Designing a nanobody against a PilZ domain-containing protein

The target is a PilZ domain-containing protein, possibly just one domain of it: MNRLRFLRSPSPAPRPRRFAYPVPWRVDRSAAPHLRLVNDGREPLSGVTVSVAGGSRLRVSGPSSVQPGEAVRASVSGRHPERDTVLVVRWFPPDGREYLWQISL

The starting nanobody, numbered sequentially along its chain, is: QVQLQESGGGLVQAGGSLRLSCAVSGIGNIKSPMYWYRQAPGKQRELVAIILKRGRVVYADSAKGRFTISRDNTKNTVYLQMDNLKPEDTAVYYCNAPHKHVMYWGQGTQVTVSS

Folding the sequences together gives this model.
Amino acid sequence: MNRLRFLRSPSPAPRPRRFAYPVPWRVDRSAAPHLRLVNDGREPLSGVTVSVAGGSRLRVSGPSSVQPGEAVRASVSGRHPERDTVLVVRWFPPDGREYLWQISL
Amino acid sequence: QVQLQESGGGLVQAGGSLRLSCAVSGIGNIKSPMYWYRQAPGKQRELVAIILKRGRVVYADSAKGRFTISRDNTKNTVYLQMDNLKPEDTAVYYCNAPHKHVMYWGQGTQVTVSS
Repeated sequence: MNRLRFLRSPSPAPRPRRFAYPVPWRVDRSAAPHLRLVNDGREPLSGVTVSVAGGSRLRVSGPSSVQPGEAVRASVSGRHPERDTVLVVRWFPPDGREYLWQISL
Repeated sequence: QVQLQESGGGLVQAGGSLRLSCAVSGIGNIKSPMYWYRQAPGKQRELVAIILKRGRVVYADSAKGRFTISRDNTKNTVYLQMDNLKPEDTAVYYCNAPHKHVMYWGQGTQVTVSS
């Protein structure tokens, strides 16, 4: 028997009062097109990944576990005529919930 | 208080269409970027489509050519038109809006595409 069934009930409903989340990231654009995503929050953030929506190329360096005050660097190159390239950062704070945030360049 | 409510999900045969809505309250006219995400069982939530502040749109590769995001500012509502649906589009669909450096999420709407 497959433990994962397509017609199973979806994940439990989201927490009723947790639909708002202050973004912990500060985006330092002073050396564009090189960006620093600084954790200005008070919690360590785990599983940190950055991806790009659109046709641009992305290089990311830095830890996947980002302590308060630490940063991830992202460099975007090969921009397309679509000027609205968006970076998506994914992370998990200590409560284990997945968060995604979109940064426009 | 900002709130987002998705609707329009349901069960549809492969090749069919659905239109999702995301109604926004607690903000005046929507001028923020608006986002659609989806989460399939056992998978991470992924970006589907973006409508930016001035109306420009960006799509994930999986959505290009089949999905259309749009906004009606008179109704404070964002839409996702989904055409030529495939079983792999089965997921809970969430709208998301950043406002004043805070992210707001809706509760999600289930889309199920049968083969």

All structures and effects described here are a structural model's predictions, plausible but never measured.

We begin with tyrosine in place of the binder's Met103, in CDR3, and the binder appears to bind far less tightly in the model. Methionine pairs its backbone with the target's Tyr21 and nestles among Val23, Trp91, Tyr99, Leu100 and Trp101. Tyrosine yields no reliable pose, perhaps because a rigid ring cannot follow that crowded surface.

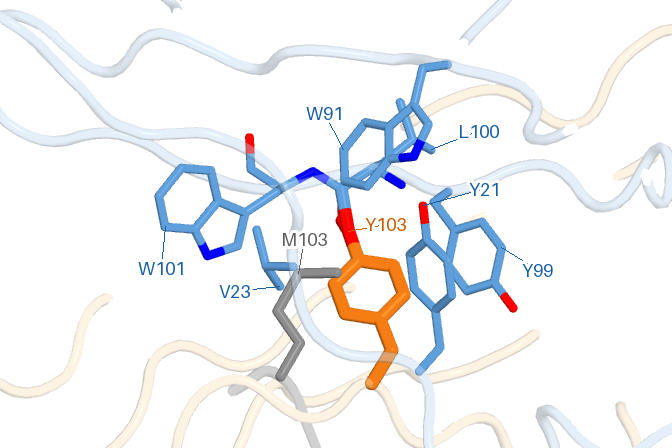
Tyrosine in place of Met103, with the old side chain gray, the new one orange, and target residues including Tyr21, Trp91 and Trp101 blue. Here and below, any dashes link polar atoms that lie close in one sampled model; the text counts only contacts that most of the models share.

Next comes valine in place of Tyr35, in CDR1, and predicted affinity improves. Both side chains rest against the target's Gln102, but the pose shifts, so the smaller one may let the nanobody settle more comfortably. This becomes our baseline.

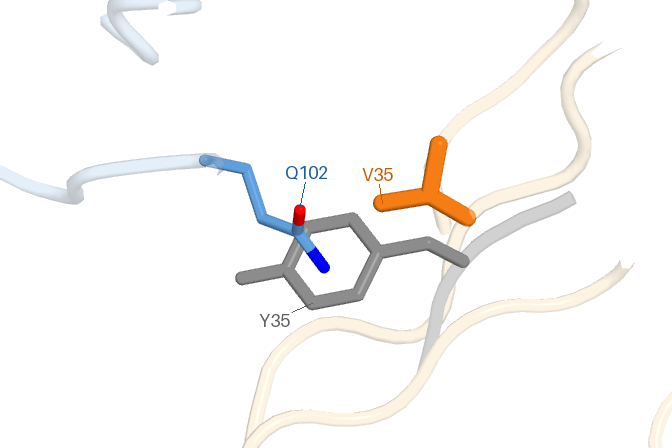
Valine in place of Tyr35, beside the target's Gln102.

Glutamine in place of Val102, in the binder's CDR3, leaves a weaker predicted binder. Contact moves from the target's Ala20 to Pro22. Neither offers a polar side chain to an amide, which may explain the cost.

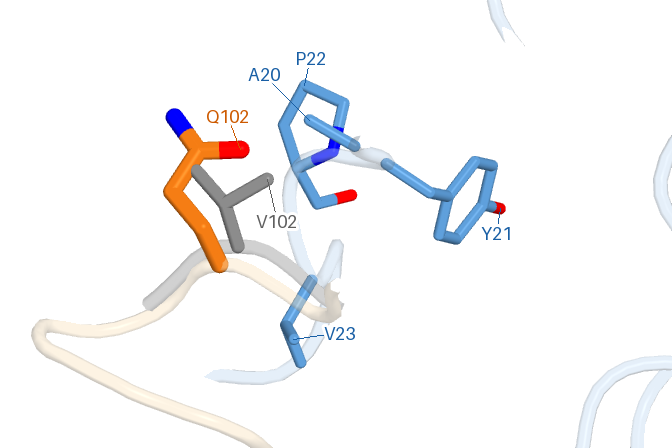
Glutamine in place of Val102, along the target's Ala20 to Val23.

As long as alanine stands in place of the binder's Tyr104, the design is expected to underperform the baseline. The ring lay against the target's Ala20, whereas alanine only grazes Phe19. The neighbouring Trp105 also loses its backbone hydrogen bond to Phe19, suggesting that tyrosine steadies this stretch.

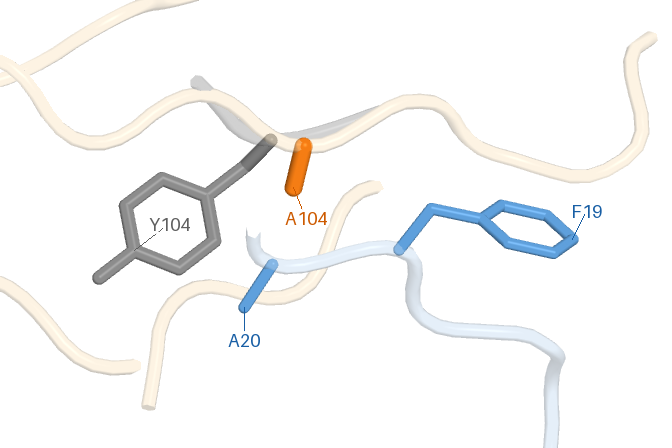
Alanine in place of Tyr104, near the target's Phe19 and Ala20.

If we put tyrosine in place of Asn96 and tryptophan in place of Met103, both in CDR3, binding is likely to be much poorer. Asparagine hydrogen-bonded to the target's Gln102 and methionine filled its hydrophobic patch; now no convincing pose emerges. Crowding at 103 would echo the first round, but we cannot separate the mutations.

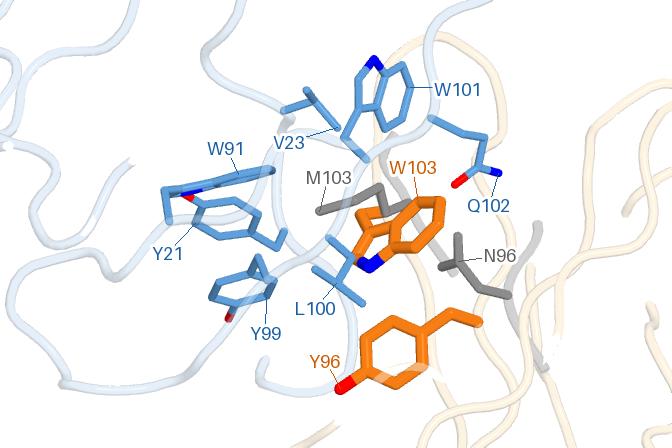
Tyrosine in place of Asn96 and tryptophan in place of Met103, with target residues including Trp91, Trp101 and Gln102.

With phenylalanine in place of Pro33, in CDR1, and asparagine in place of Tyr104, the modelled binder appears to hold less tightly. Position 33 trades a backbone hydrogen bond to the target's Gln102 for packing on Gln102 and Ser104, and the pose shifts. Asparagine only brushes the target's Phe19 and Ala20. Either mutation could be responsible.

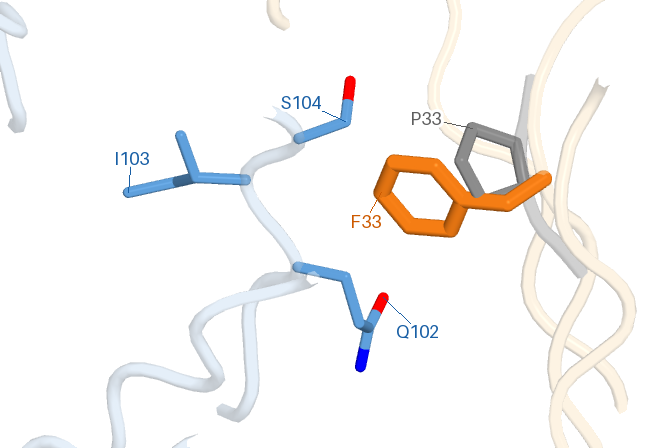
Phenylalanine in place of Pro33, by the target's Gln102, Ile103 and Ser104.

Now we take leucine in place of Val35 and serine in place of Asn96, and predicted affinity is about maintained. Leucine meets the target's Leu100 instead of Gln102, while serine drops the hydrogen bond to Gln102. That bond may be dispensable, unless leucine compensates. We keep the baseline.

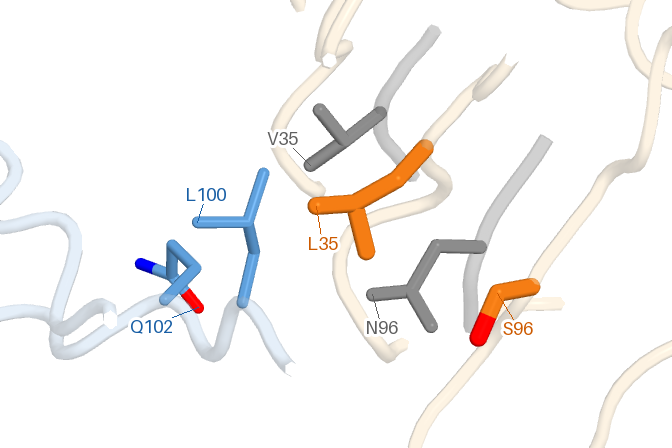
Leucine in place of Val35 and serine in place of Asn96, near the target's Leu100 and Gln102.

Arginine in place of Leu52, in CDR2, with aspartate in place of Asn96, gives a stronger predicted binder. Leucine leaned on the target's Val86; arginine reaches the backbone of Arg83, where a carbonyl would suit its hydrogen-bond donors. Aspartate gives up Gln102 and hardly meets Leu100. The binder's Leu47 and Ile50 also gain packing on the target's Val88 and Gln102. Credit belongs to the pair, and both enter the baseline.

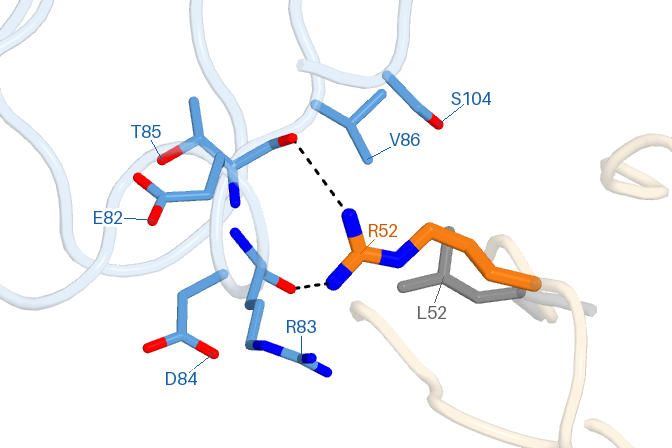
Arginine in place of Leu52, beside the target's Glu82 to Val86.

With proline in place of Arg52 and threonine in place of Tyr104, the design is expected to fall far below the baseline. Proline cannot donate the hydrogen bond to the target's Arg83, and threonine scarcely reaches Phe19 and Ala20. Two separate parts of the interface seem to loosen together.

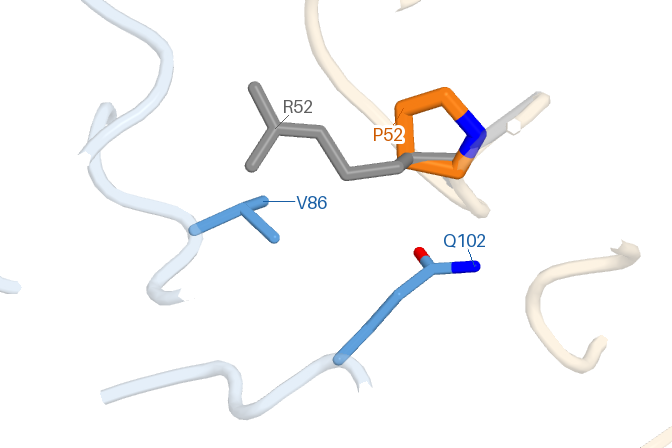
Proline in place of Arg52, with the old binder laid onto the new pose, near the target's Val86 and Gln102.

If glutamine goes in place of Val58, in CDR2, binding is likely to be poorer. It keeps the target's Ala53 and adds Gly54, and hydrogen bonds to Gln102 appear elsewhere, but the binder's Leu47 and Ile50 lose their packing. A polar amide may suit this nonpolar spot badly.

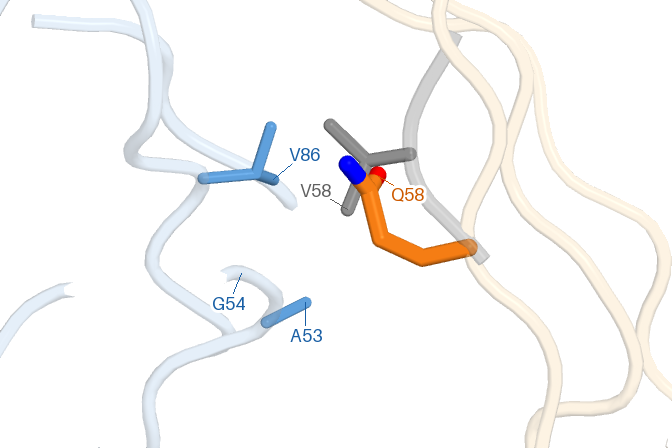
Glutamine in place of Val58, near the target's Ala53, Gly54 and Val86.

With isoleucine in place of Val58, the binder appears to bind about as tightly in the model. It touches the target's Val86 as well as Ala53, so hydrophobic character seems to matter more here than extra reach. Valine stays.

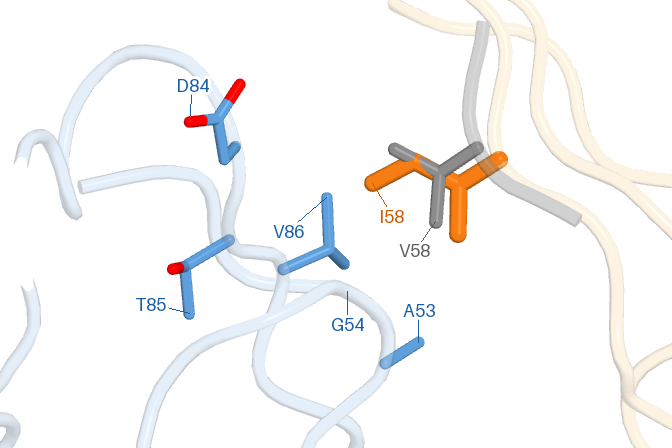
Isoleucine in place of Val58, with target residues including Ala53 and Val86.

We turn to glutamate in place of the binder's Lys100, in CDR3, and predicted affinity holds about level. Neither residue has a lasting contact with the target, which probably explains why reversing the charge matters so little. The baseline stands.

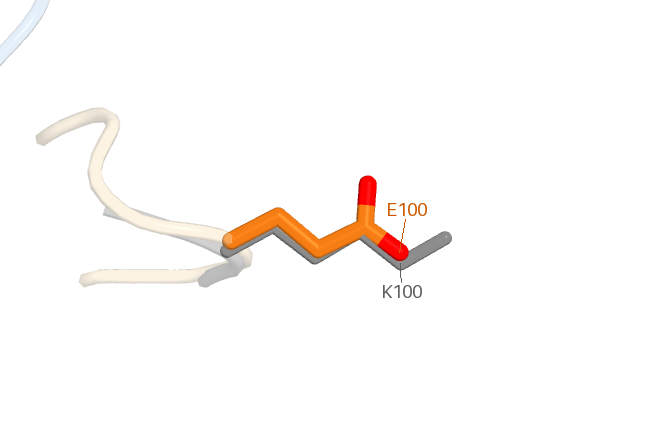
Glutamate in place of Lys100, with no target residue close enough to draw.

Asparagine in place of His101, in CDR3, with leucine in place of Met103, leaves a roughly equal predicted binder. Asparagine keeps the hydrogen bonds to the target's Val23, but loses the one to Trp25 and histidine's packing. Leucine keeps the Tyr21 backbone pairing and touches Val23 and Trp101, though not Trp91 or Tyr99. The surviving contacts apparently suffice, but we adopt neither mutation.

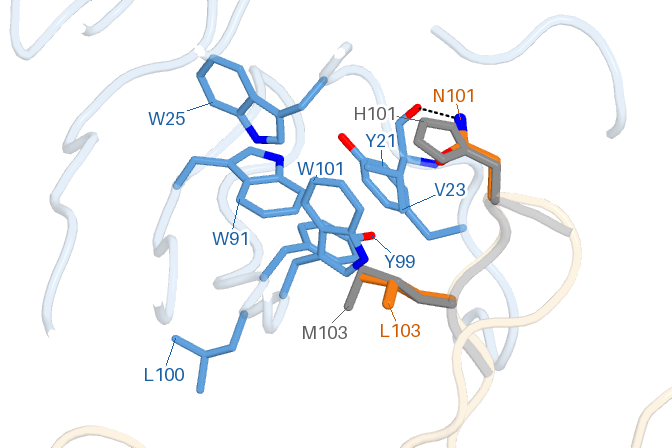
Asparagine in place of His101 and leucine in place of Met103, with target residues including Tyr21, Val23 and Trp101.

As long as it carries glutamate in place of His101 and methionine in place of Tyr104, the binder is expected to trail the baseline badly. Glutamate retains only the backbone pairing with the target's Val23; its carboxylate cannot donate hydrogen bonds to backbone carbonyls. Methionine loses Ala20, so both mutations may contribute.

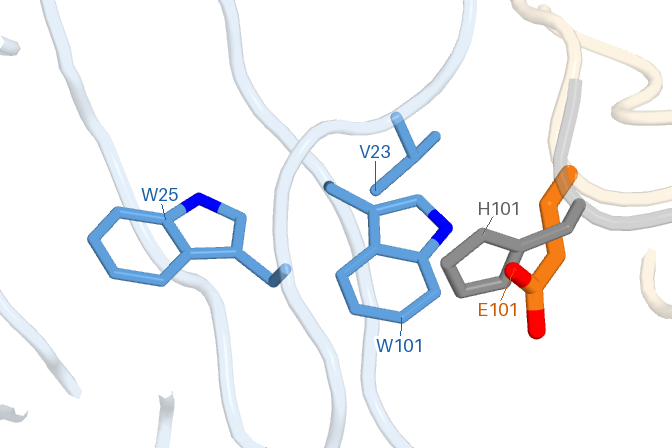
Glutamate in place of His101, near the target's Val23, Trp25 and Trp101.

If we use tyrosine in place of Asp96 and alanine in place of Val102, binding is likely to be much poorer. Tyrosine gains a hydrogen bond to the target's Leu100 backbone and packs against Gln102, but alanine gives up valine's hold on Ala20 and Pro22. The pose shifts, and the binder's His101 loses side-chain contact with Val23. New contacts need not repay disturbed ones.

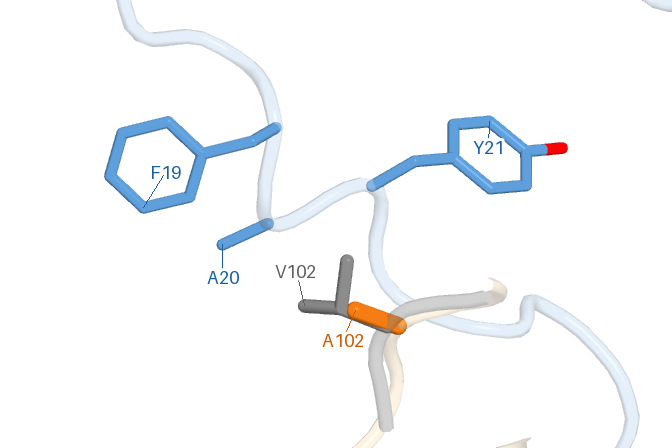
Alanine in place of Val102, with the old binder laid onto the new pose, by the target's Phe19, Ala20 and Tyr21.

With tyrosine in place of Pro33, the modelled binder appears to bind less tightly. Proline simply rested on the target's Gln102; tyrosine adds packing on Trp101 and hydrogen bonds to the Leu100 and Gln102 backbone. However, the binder's framework loses contact with the target's Val88 and Arg90, so the ring may gain locally at the wider interface's expense.

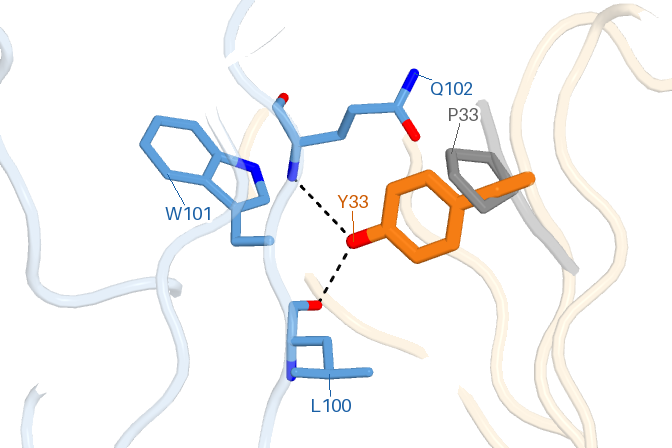
Tyrosine in place of Pro33, with the old binder laid onto the new pose, by the target's Leu100, Trp101 and Gln102.

Next is tyrosine in place of His101, and predicted affinity worsens. Backbone pairing with the target's Val23 survives, but the side-chain hydrogen bonds to Val23 and Trp25 go, as does the packing. Histidine and asparagine both offer a donor close to the backbone, while tyrosine's probably sits too far out.

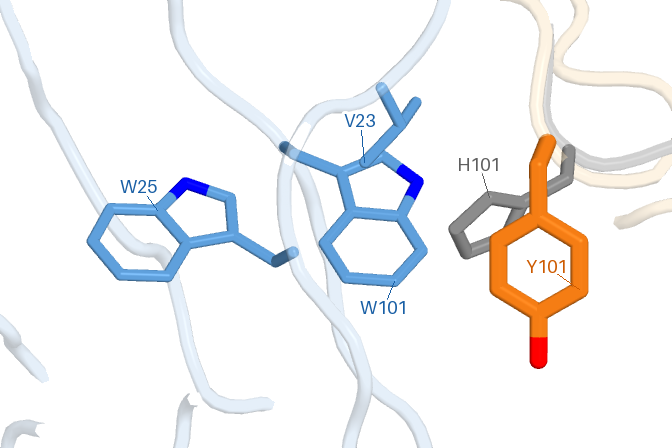
Tyrosine in place of His101, near the target's Val23, Trp25 and Trp101.

Asparagine in place of His101, with proline in place of Met103, leaves a far weaker predicted binder, with no dependable pose. The same asparagine was tolerated beside leucine, which points to proline. Lacking a backbone NH, it probably breaks the pairing with the target's Tyr21.

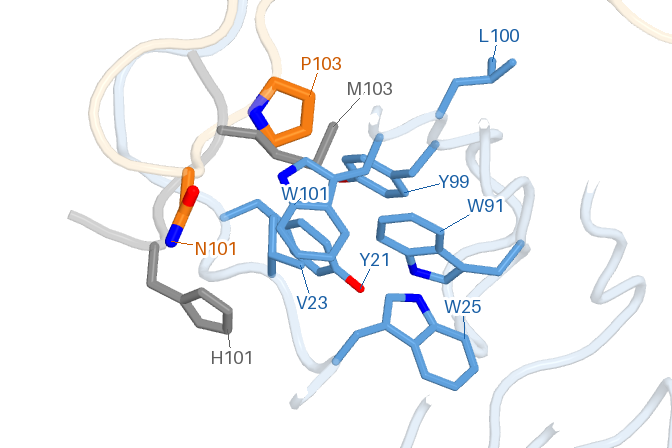
Asparagine in place of His101 and proline in place of Met103, with target residues including Tyr21, Val23 and Trp101.

With threonine in place of the binder's Pro98, in CDR3, the design is expected to outbind the baseline by a wide margin. Proline only skimmed the target's Trp101 and Gln102, whereas threonine hydrogen-bonds to Trp101. Removing proline's constraint may also help the loop settle. We keep this mutation.

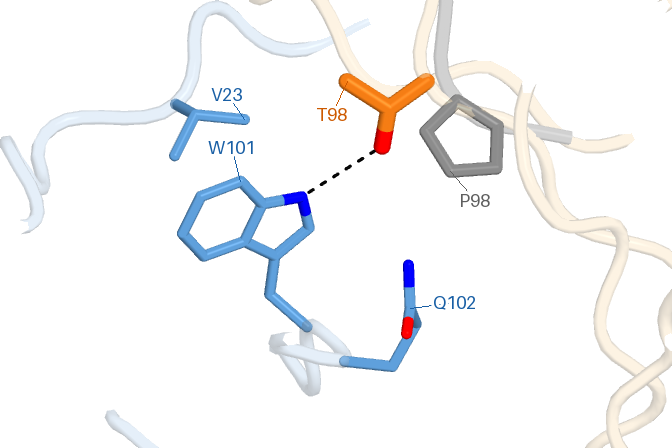
Threonine in place of Pro98, near the target's Val23, Trp101 and Gln102.

The best design carries Val35, Arg52, Asp96 and Thr98, and is predicted to bind far better than the start, with a confidently modelled interface: QVQLQESGGGLVQAGGSLRLSCAVSGIGNIKSPMVWYRQAPGKQRELVAIIRKRGRVVYADSAKGRFTISRDNTKNTVYLQMDNLKPEDTAVYYCDATHKHVMYWGQGTQVTVSS

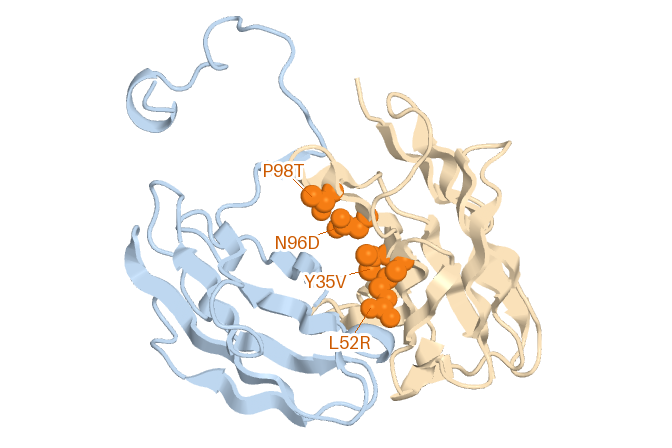
The final complex, with the target pale blue, the binder pale orange, and side chains that differ from the start as orange spheres.

So what does this target want? The predictions favor a binder whose residues 101, 103 and 105 pair their backbones with the target's Val23, Tyr21 and Phe19. Along that stretch, they favor a compact hydrogen-bond donor at binder position 101, valine at 102, a flexible aliphatic side chain at 103 and tyrosine at 104, with threonine nearby at 98 to bond with the target's Trp101.

Elsewhere on the binder, they favor proline at 33, a modest aliphatic residue at 35 and a branched hydrophobic one at 58. Arginine at 52, reaching the target's backbone at Arg83 and Thr85, is supported only together with aspartate at 96. The predictions argue against aromatic rings at binder positions 33 and 103, proline at 103, tyrosine at 101, glutamine at 58 or 102, and any added contact that unseats the rest of the interface.